User: The target is a DUF6155 family protein from Runella sp.

Target sequence: MAKQKLSDLKKYLVTLDEEALREEVLKLFSKFSQVQAHYAQEFMSETERKNNLDAYKKKIRGQFWTSTGNRRKKINYREIRRLLSEFENVSLFPYELTDLILYRVEVATEYASLMRGMTEVGYNAAHKSFEKALALMDEHKLGDYFQVRCEALFKFKYLDGWYVSLLKEAFKRYFV

Starting minibinder: DFDDALSEVIRAGIRDFNEFMRVMIPIIVKYSGGDSDEFHRLYYKAYEAFRRYLRRRGLRLRR

All structures and binding effects here come from computation, not measurement.

Would the binder's Tyr43→Phe + Tyr44→Arg variant outcompete the starting design?

Model: No, it is predicted to lose badly. In binder helix 3, Tyr43 rests against target Phe93 and Tyr95, and Tyr44 against target Ser45, Glu46 and Phe93. The variant cannot be placed reliably, and neither change can be blamed alone. The start remains the incumbent.

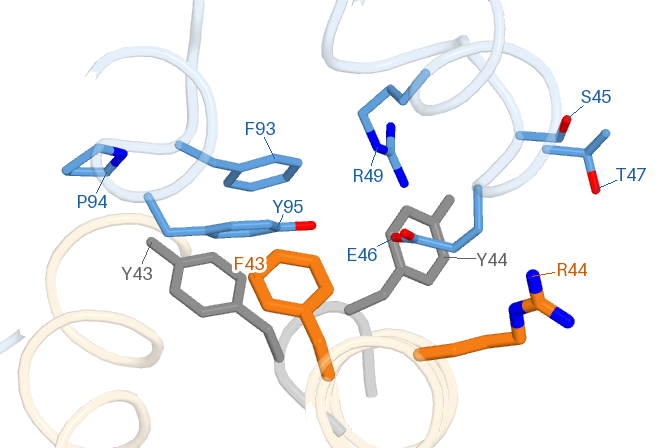
Tyr43→Phe + Tyr44→Arg near target Glu46, Phe93 and Tyr95, with old side chains gray, new ones orange and target residues blue. In every panel, a dashed line is a polar contact in that particular model; some don't hold up in repeat predictions, and the text doesn't count them.

User: True or false: Tyr43→Trp binds less tightly than the incumbent.

Model: True, far less tightly in the prediction. Tryptophan still meets target Phe93 and Tyr95, but binder Asn18, Tyr47 and Arg51 lose contacts with target His140, Leu92 and Glu42, respectively. The larger ring may shift the binder.

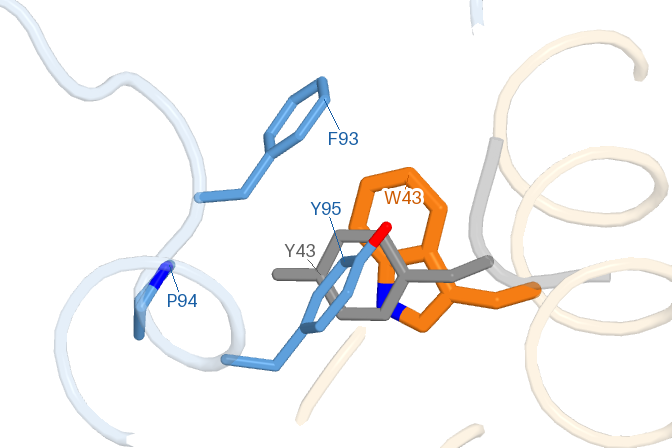
Tyr43→Trp beside target Phe93, Pro94 and Tyr95.

User: How does Phe39→Val + Arg63→Tyr fare?

Model: Far worse, as modelled. Binder Phe39, in helix 3, lies against target Tyr95 and Tyr145. Arg63, at the binder's tail, touches target Leu92 and hydrogen-bonds to the Ser91 backbone. No dependable complex emerges, and either the lost ring or the lost arginine could matter.

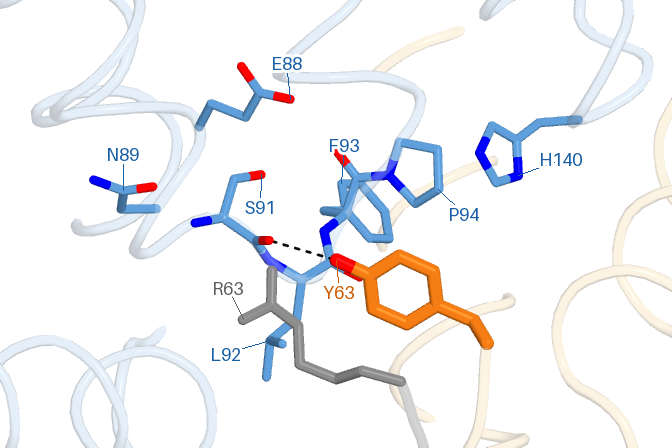
Arg63→Tyr near target Ser91, Leu92 and Phe93.

User: Would Val29→Lys count as affinity-maturing?

Model: No, predicted affinity drops sharply. Binder Val29, in helix 2, only grazes target Asp144 and Tyr145. Lysine might seem a good partner for the aspartate, but the binding arrangement becomes uncertain. Perhaps a long, charged side chain fits poorly here.

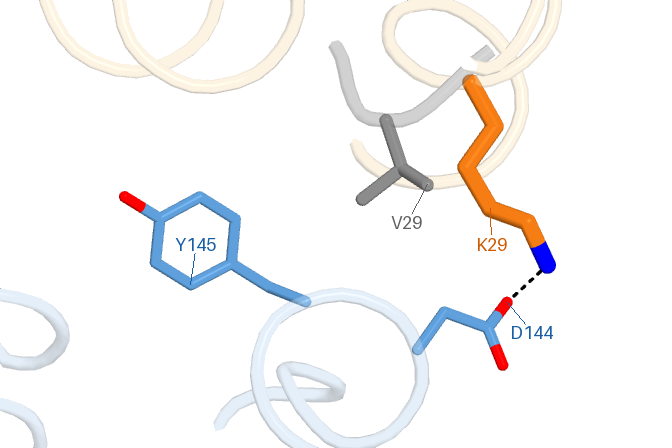
Val29→Lys beside target Asp144 and Tyr145.

User: Would Val29→Ile + Arg51→Lys outcompete the incumbent?

Model: Yes, it is predicted to, and it becomes the incumbent. Isoleucine's extra carbon reaches firmly onto target Asp144 and Tyr145. In binder helix 3, Lys51 only brushes target Glu42, whose backbone the arginine hydrogen-bonds. Fuller packing at position 29 is a plausible cause, though this step does not isolate it.

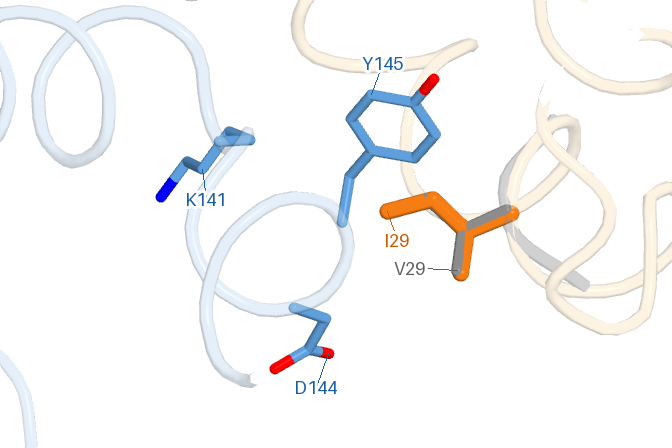
Val29→Ile near target Lys141, Asp144 and Tyr145.

User: True or false: Ile29→Met + Tyr44→Ser binds less tightly than the incumbent.

Model: True, predicted binding weakens. Methionine keeps isoleucine's partners. Binder Tyr44, however, spans target Ser45, Glu46, Arg49 and Phe93 and hydrogen-bonds to the Met44 backbone, whereas serine reaches only Glu46. Losing that broad ring is the likelier cost.

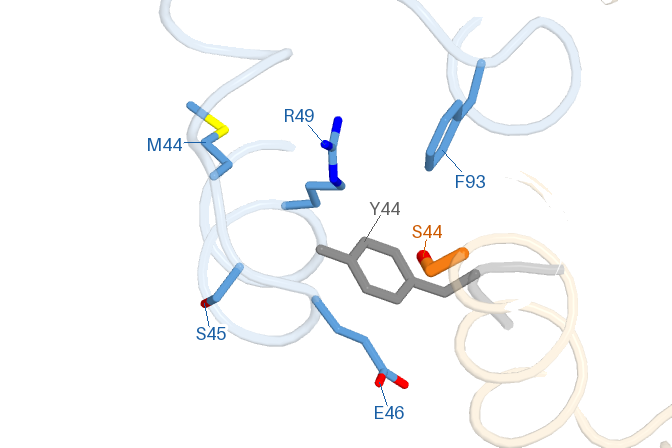
Tyr44→Ser among target Met44, Ser45, Glu46, Arg49 and Phe93.

User: How does Tyr43→Asn compare?

Model: It fares about equally in the prediction, so the incumbent stays. Asparagine still touches target Phe93 and Tyr95. Binder Pro26 gains contact with target Lys141 and binder Arg63 bonds to the target's Leu92 backbone, while binder Tyr44 leaves target Ser45. Position 43 seems to tolerate shrinking better than growing.

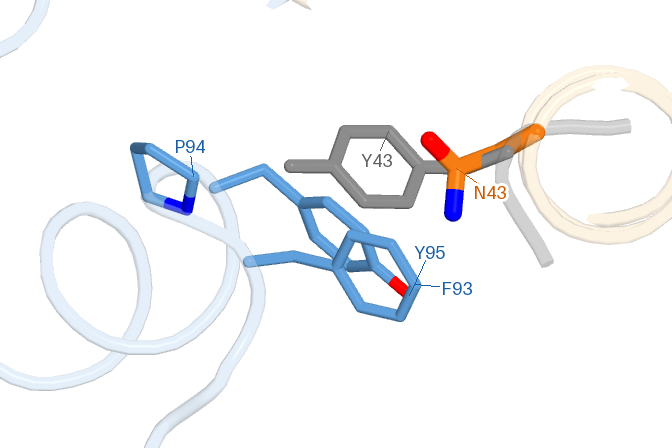
Tyr43→Asn beside target Phe93, Pro94 and Tyr95.

User: Is Tyr44→Lys + Tyr47→Trp affinity-maturing?

Model: No, computed affinity erodes severely, and the variant has no trustworthy placement. It removes the broad ring at binder position 44 and enlarges Tyr47, which sits a helical turn away against target Leu92 and Phe93. Either could disrupt the fit around Phe93, which both tyrosines touch.

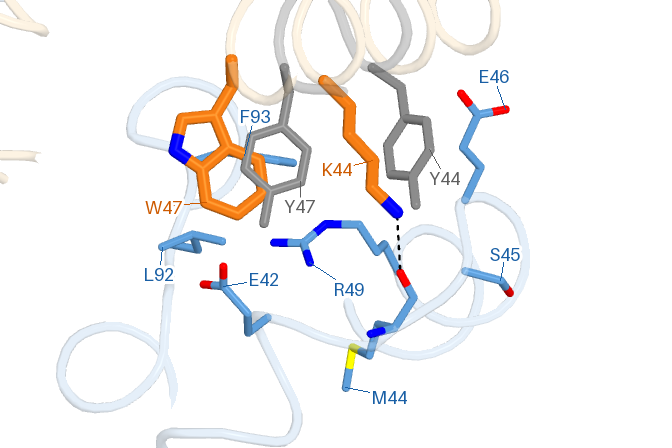
Tyr44→Lys + Tyr47→Trp near target Glu42, Glu46, Leu92 and Phe93.

User: Would Phe39→Trp + His40→Tyr beat the incumbent?

Model: No, it is expected to lose by a wide margin. Binder His40, in helix 3, touches target Glu46 and Tyr95 and hydrogen-bonds to the latter, which binder Phe39 also contacts. Enlarging both may crowd that tyrosine, but the modelled complex is too uncertain to show it.

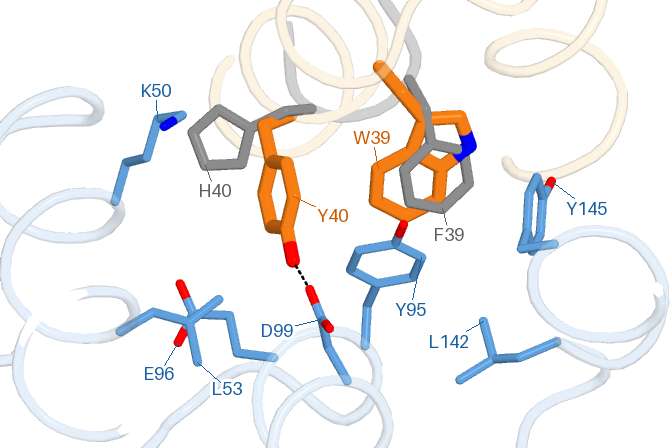
Phe39→Trp + His40→Tyr near target Lys50, Tyr95, Leu142 and Tyr145.

User: True or false: His40→Asn + Lys51→Tyr binds less tightly than the incumbent.

Model: True, according to the prediction. Asparagine hydrogen-bonds to target Glu46 and Tyr95 but lacks the histidine ring's packing against them. Binder Tyr51, like the lysine, only skims target Glu42, and binder Tyr44 loses its bond to the target's Met44 backbone. Polar contacts alone may not replace a ring at position 40, though the pairing leaves that open.

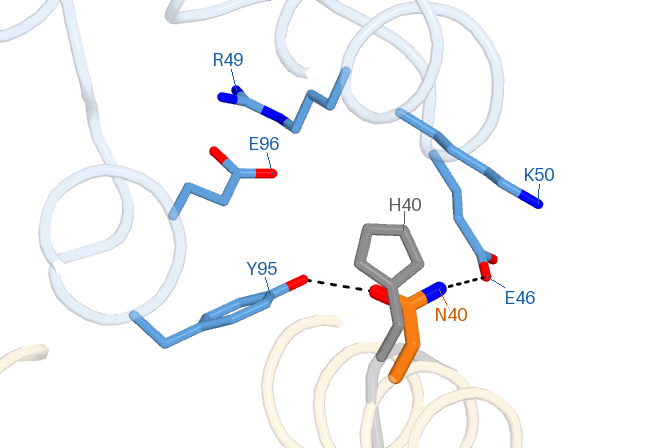
His40→Asn near target Glu46, Lys50 and Tyr95.

User: How does Phe39→Trp + Arg41→Tyr do?

Model: It is predicted to fare worse. Tryptophan keeps target Tyr95 and Tyr145 and adds Leu142. In binder helix 3, Arg41 grazes target Glu46, while tyrosine finds no lasting partner. Binder His40 and Arg63 gain hydrogen bonds, but binder Ile29 loses target Tyr145 and binder Tyr44 loses target Ser45. The added bulk may displace useful packing.

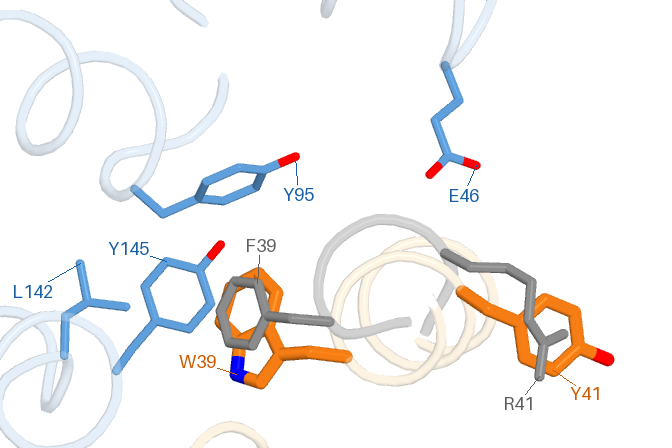
Phe39→Trp + Arg41→Tyr near target Glu46, Tyr95, Leu142 and Tyr145.

User: Would Ser36→Pro + Arg41→Ser be considered affinity-maturing?

Model: Yes, predicted affinity improves, and both changes carry forward. In binder helix 3, proline trades Ser36's hydrogen bond to target Tyr145 for a faint touch, and Ser41 stays marginal to target Glu46. Binder His40 also loses packing against target Tyr95, and binder Tyr44 its backbone bond to target Met44. The contacts do not explain the gain, though proline can stabilize a helix's beginning.

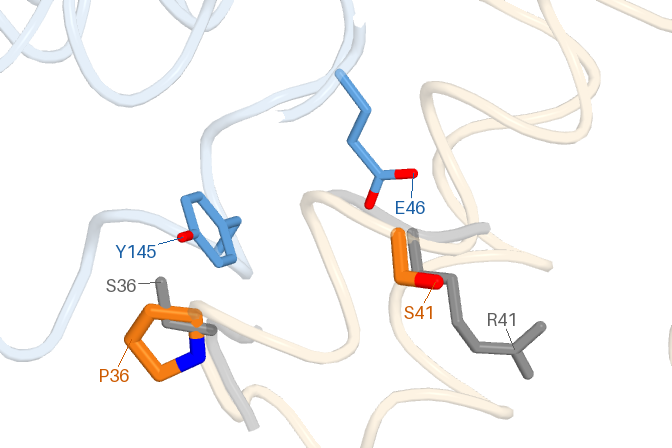
Ser36→Pro + Arg41→Ser near target Glu46 and Tyr145.

User: Would Ile25→Val outcompete the incumbent?

Model: Yes, the prediction favors it, making it the new incumbent. Both side chains, in binder helix 2, nestle against target Lys141 and Leu142. One carbon fewer may let the helix sit more comfortably, but the unchanged partners cannot confirm that.

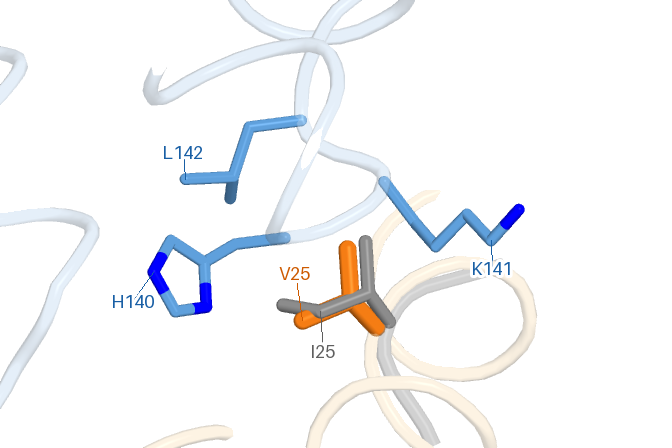
Ile25→Val beside target His140, Lys141 and Leu142.

User: True or false: Tyr44→Phe binds less tightly than the incumbent.

Model: False, it is predicted to bind more tightly and is kept. Phenylalanine covers the same target residues, Ser45, Glu46, Arg49 and Phe93, and binder Arg63 gains contact with target Leu92. The tyrosine no longer bonds to target Met44 in the incumbent, so removing its hydroxyl may avoid burying an unpaired polar group while preserving the ring.

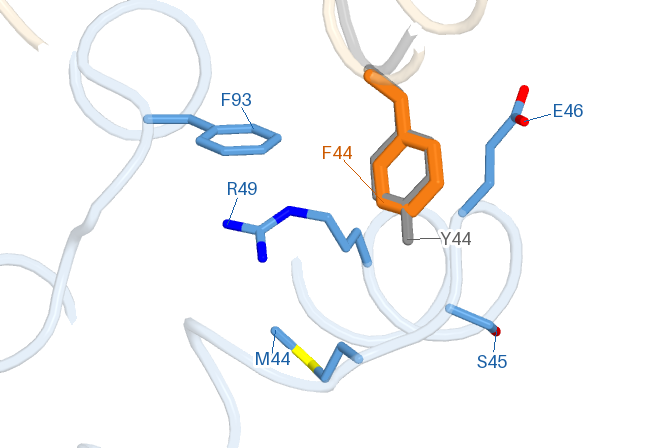
Tyr44→Phe among target Ser45, Glu46, Arg49 and Phe93.

User: How does Ser41→Trp + Arg63→Tyr fare?

Model: Worse, as computed. Tryptophan leans on target Glu46. Binder Arg63 by now forms a salt bridge with target Glu42, hydrogen-bonds to His38 and the Val90 backbone, and touches Leu92. Tyrosine retains only Glu42 and Leu92, without the charge pairing. Binder Phe17 and Tyr47 also lose target Leu92, and Tyr47 its bond to Glu42. Dismantling the arginine's network probably outweighs the added contact.

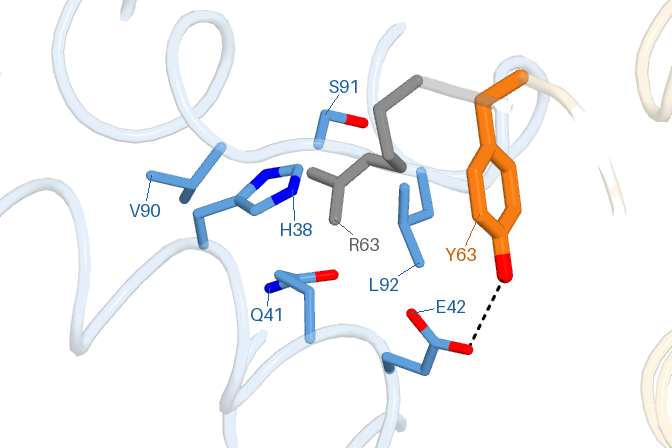
Arg63→Tyr near target His38, Glu42, Val90 and Leu92.

User: Is Phe17→Leu + Ser41→Glu an affinity-maturing pair?

Model: No, modelled affinity declines. Binder Phe17, in helix 2, touches target Leu92 and Phe93, but leucine reaches only Leu92. Binder Glu41 puts a negative charge against target Glu46, and binder Tyr47 and Leu61 lose contacts with target Glu42. Both lost aromatic packing and repulsion could contribute.

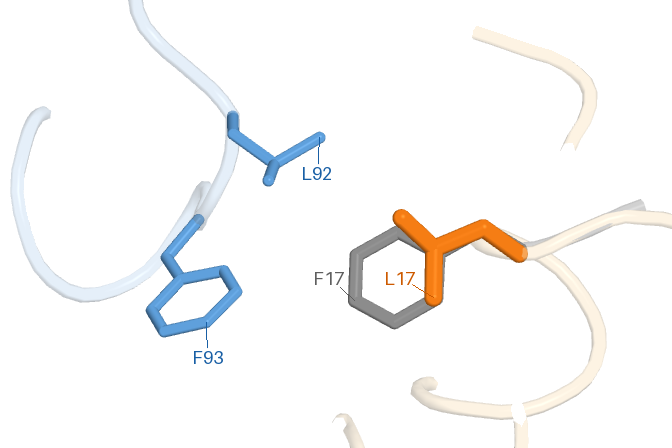
Phe17→Leu beside target Leu92 and Phe93.

User: Would Tyr47→Leu outcompete the incumbent?

Model: No, it is predicted to fall far behind. Binder Tyr47 lies against target Leu92 and Phe93 and hydrogen-bonds to the Glu42 backbone, whereas leucine keeps only Phe93. Binder Lys51 swaps a backbone bond to target Glu42 for a salt bridge, while binder Phe17 and Leu61 lose target Leu92 and Glu42, respectively. Tyrosine's reach and hydroxyl seem to hold this region together.

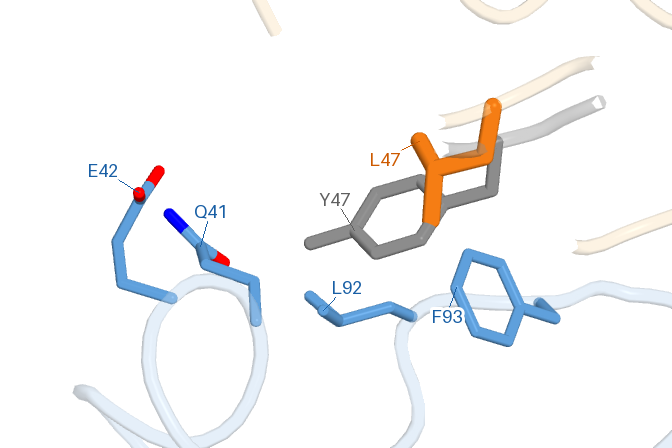
Tyr47→Leu near target Glu42, Leu92 and Phe93.

User: Which design comes out best, and what does this target want?

Model: The best carries Ile25→Val + Val29→Ile + Ser36→Pro + Arg41→Ser + Tyr44→Phe + Arg51→Lys. It is predicted to bind far better than the start, with a confidently modelled interface.

Final sequence: DFDDALSEVIRAGIRDFNEFMRVMVPIIIKYSGGDPDEFHSLYFKAYEAFKRYLRRRGLRLRR

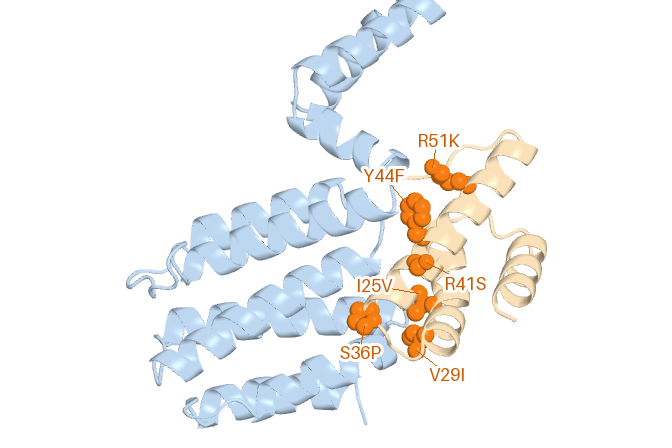
The final complex, with the target pale blue, the binder pale orange and side chains that differ from the start as orange spheres.

The predictions favor aromatic side chains around target Leu92, Phe93 and Tyr95: binder Phe17, Phe39, Phe44 and Tyr47, with His40 hydrogen-bonding to Tyr95. Single changes support phenylalanine over tyrosine at 44 and tyrosine over leucine at 47, while the other preferences rest on paired changes. Binder position 43 accepts tyrosine or asparagine.

Along target Lys141 to Tyr145, they favor branched hydrophobic residues, binder Val25 and Ile29. Binder Pro36 and Ser41 are favored as a pair. Charged contacts complete the modelled interface, with binder Arg60 and Arg63 pairing with target Glu42, and binder Asp37 with target Lys50.

The predictions argue against binder Trp43, Lys29 and Leu47. Less directly, they discourage resizing Phe39, removing the ring at 44, replacing Arg63 with tyrosine, or placing an acid at 41 beside target Glu46.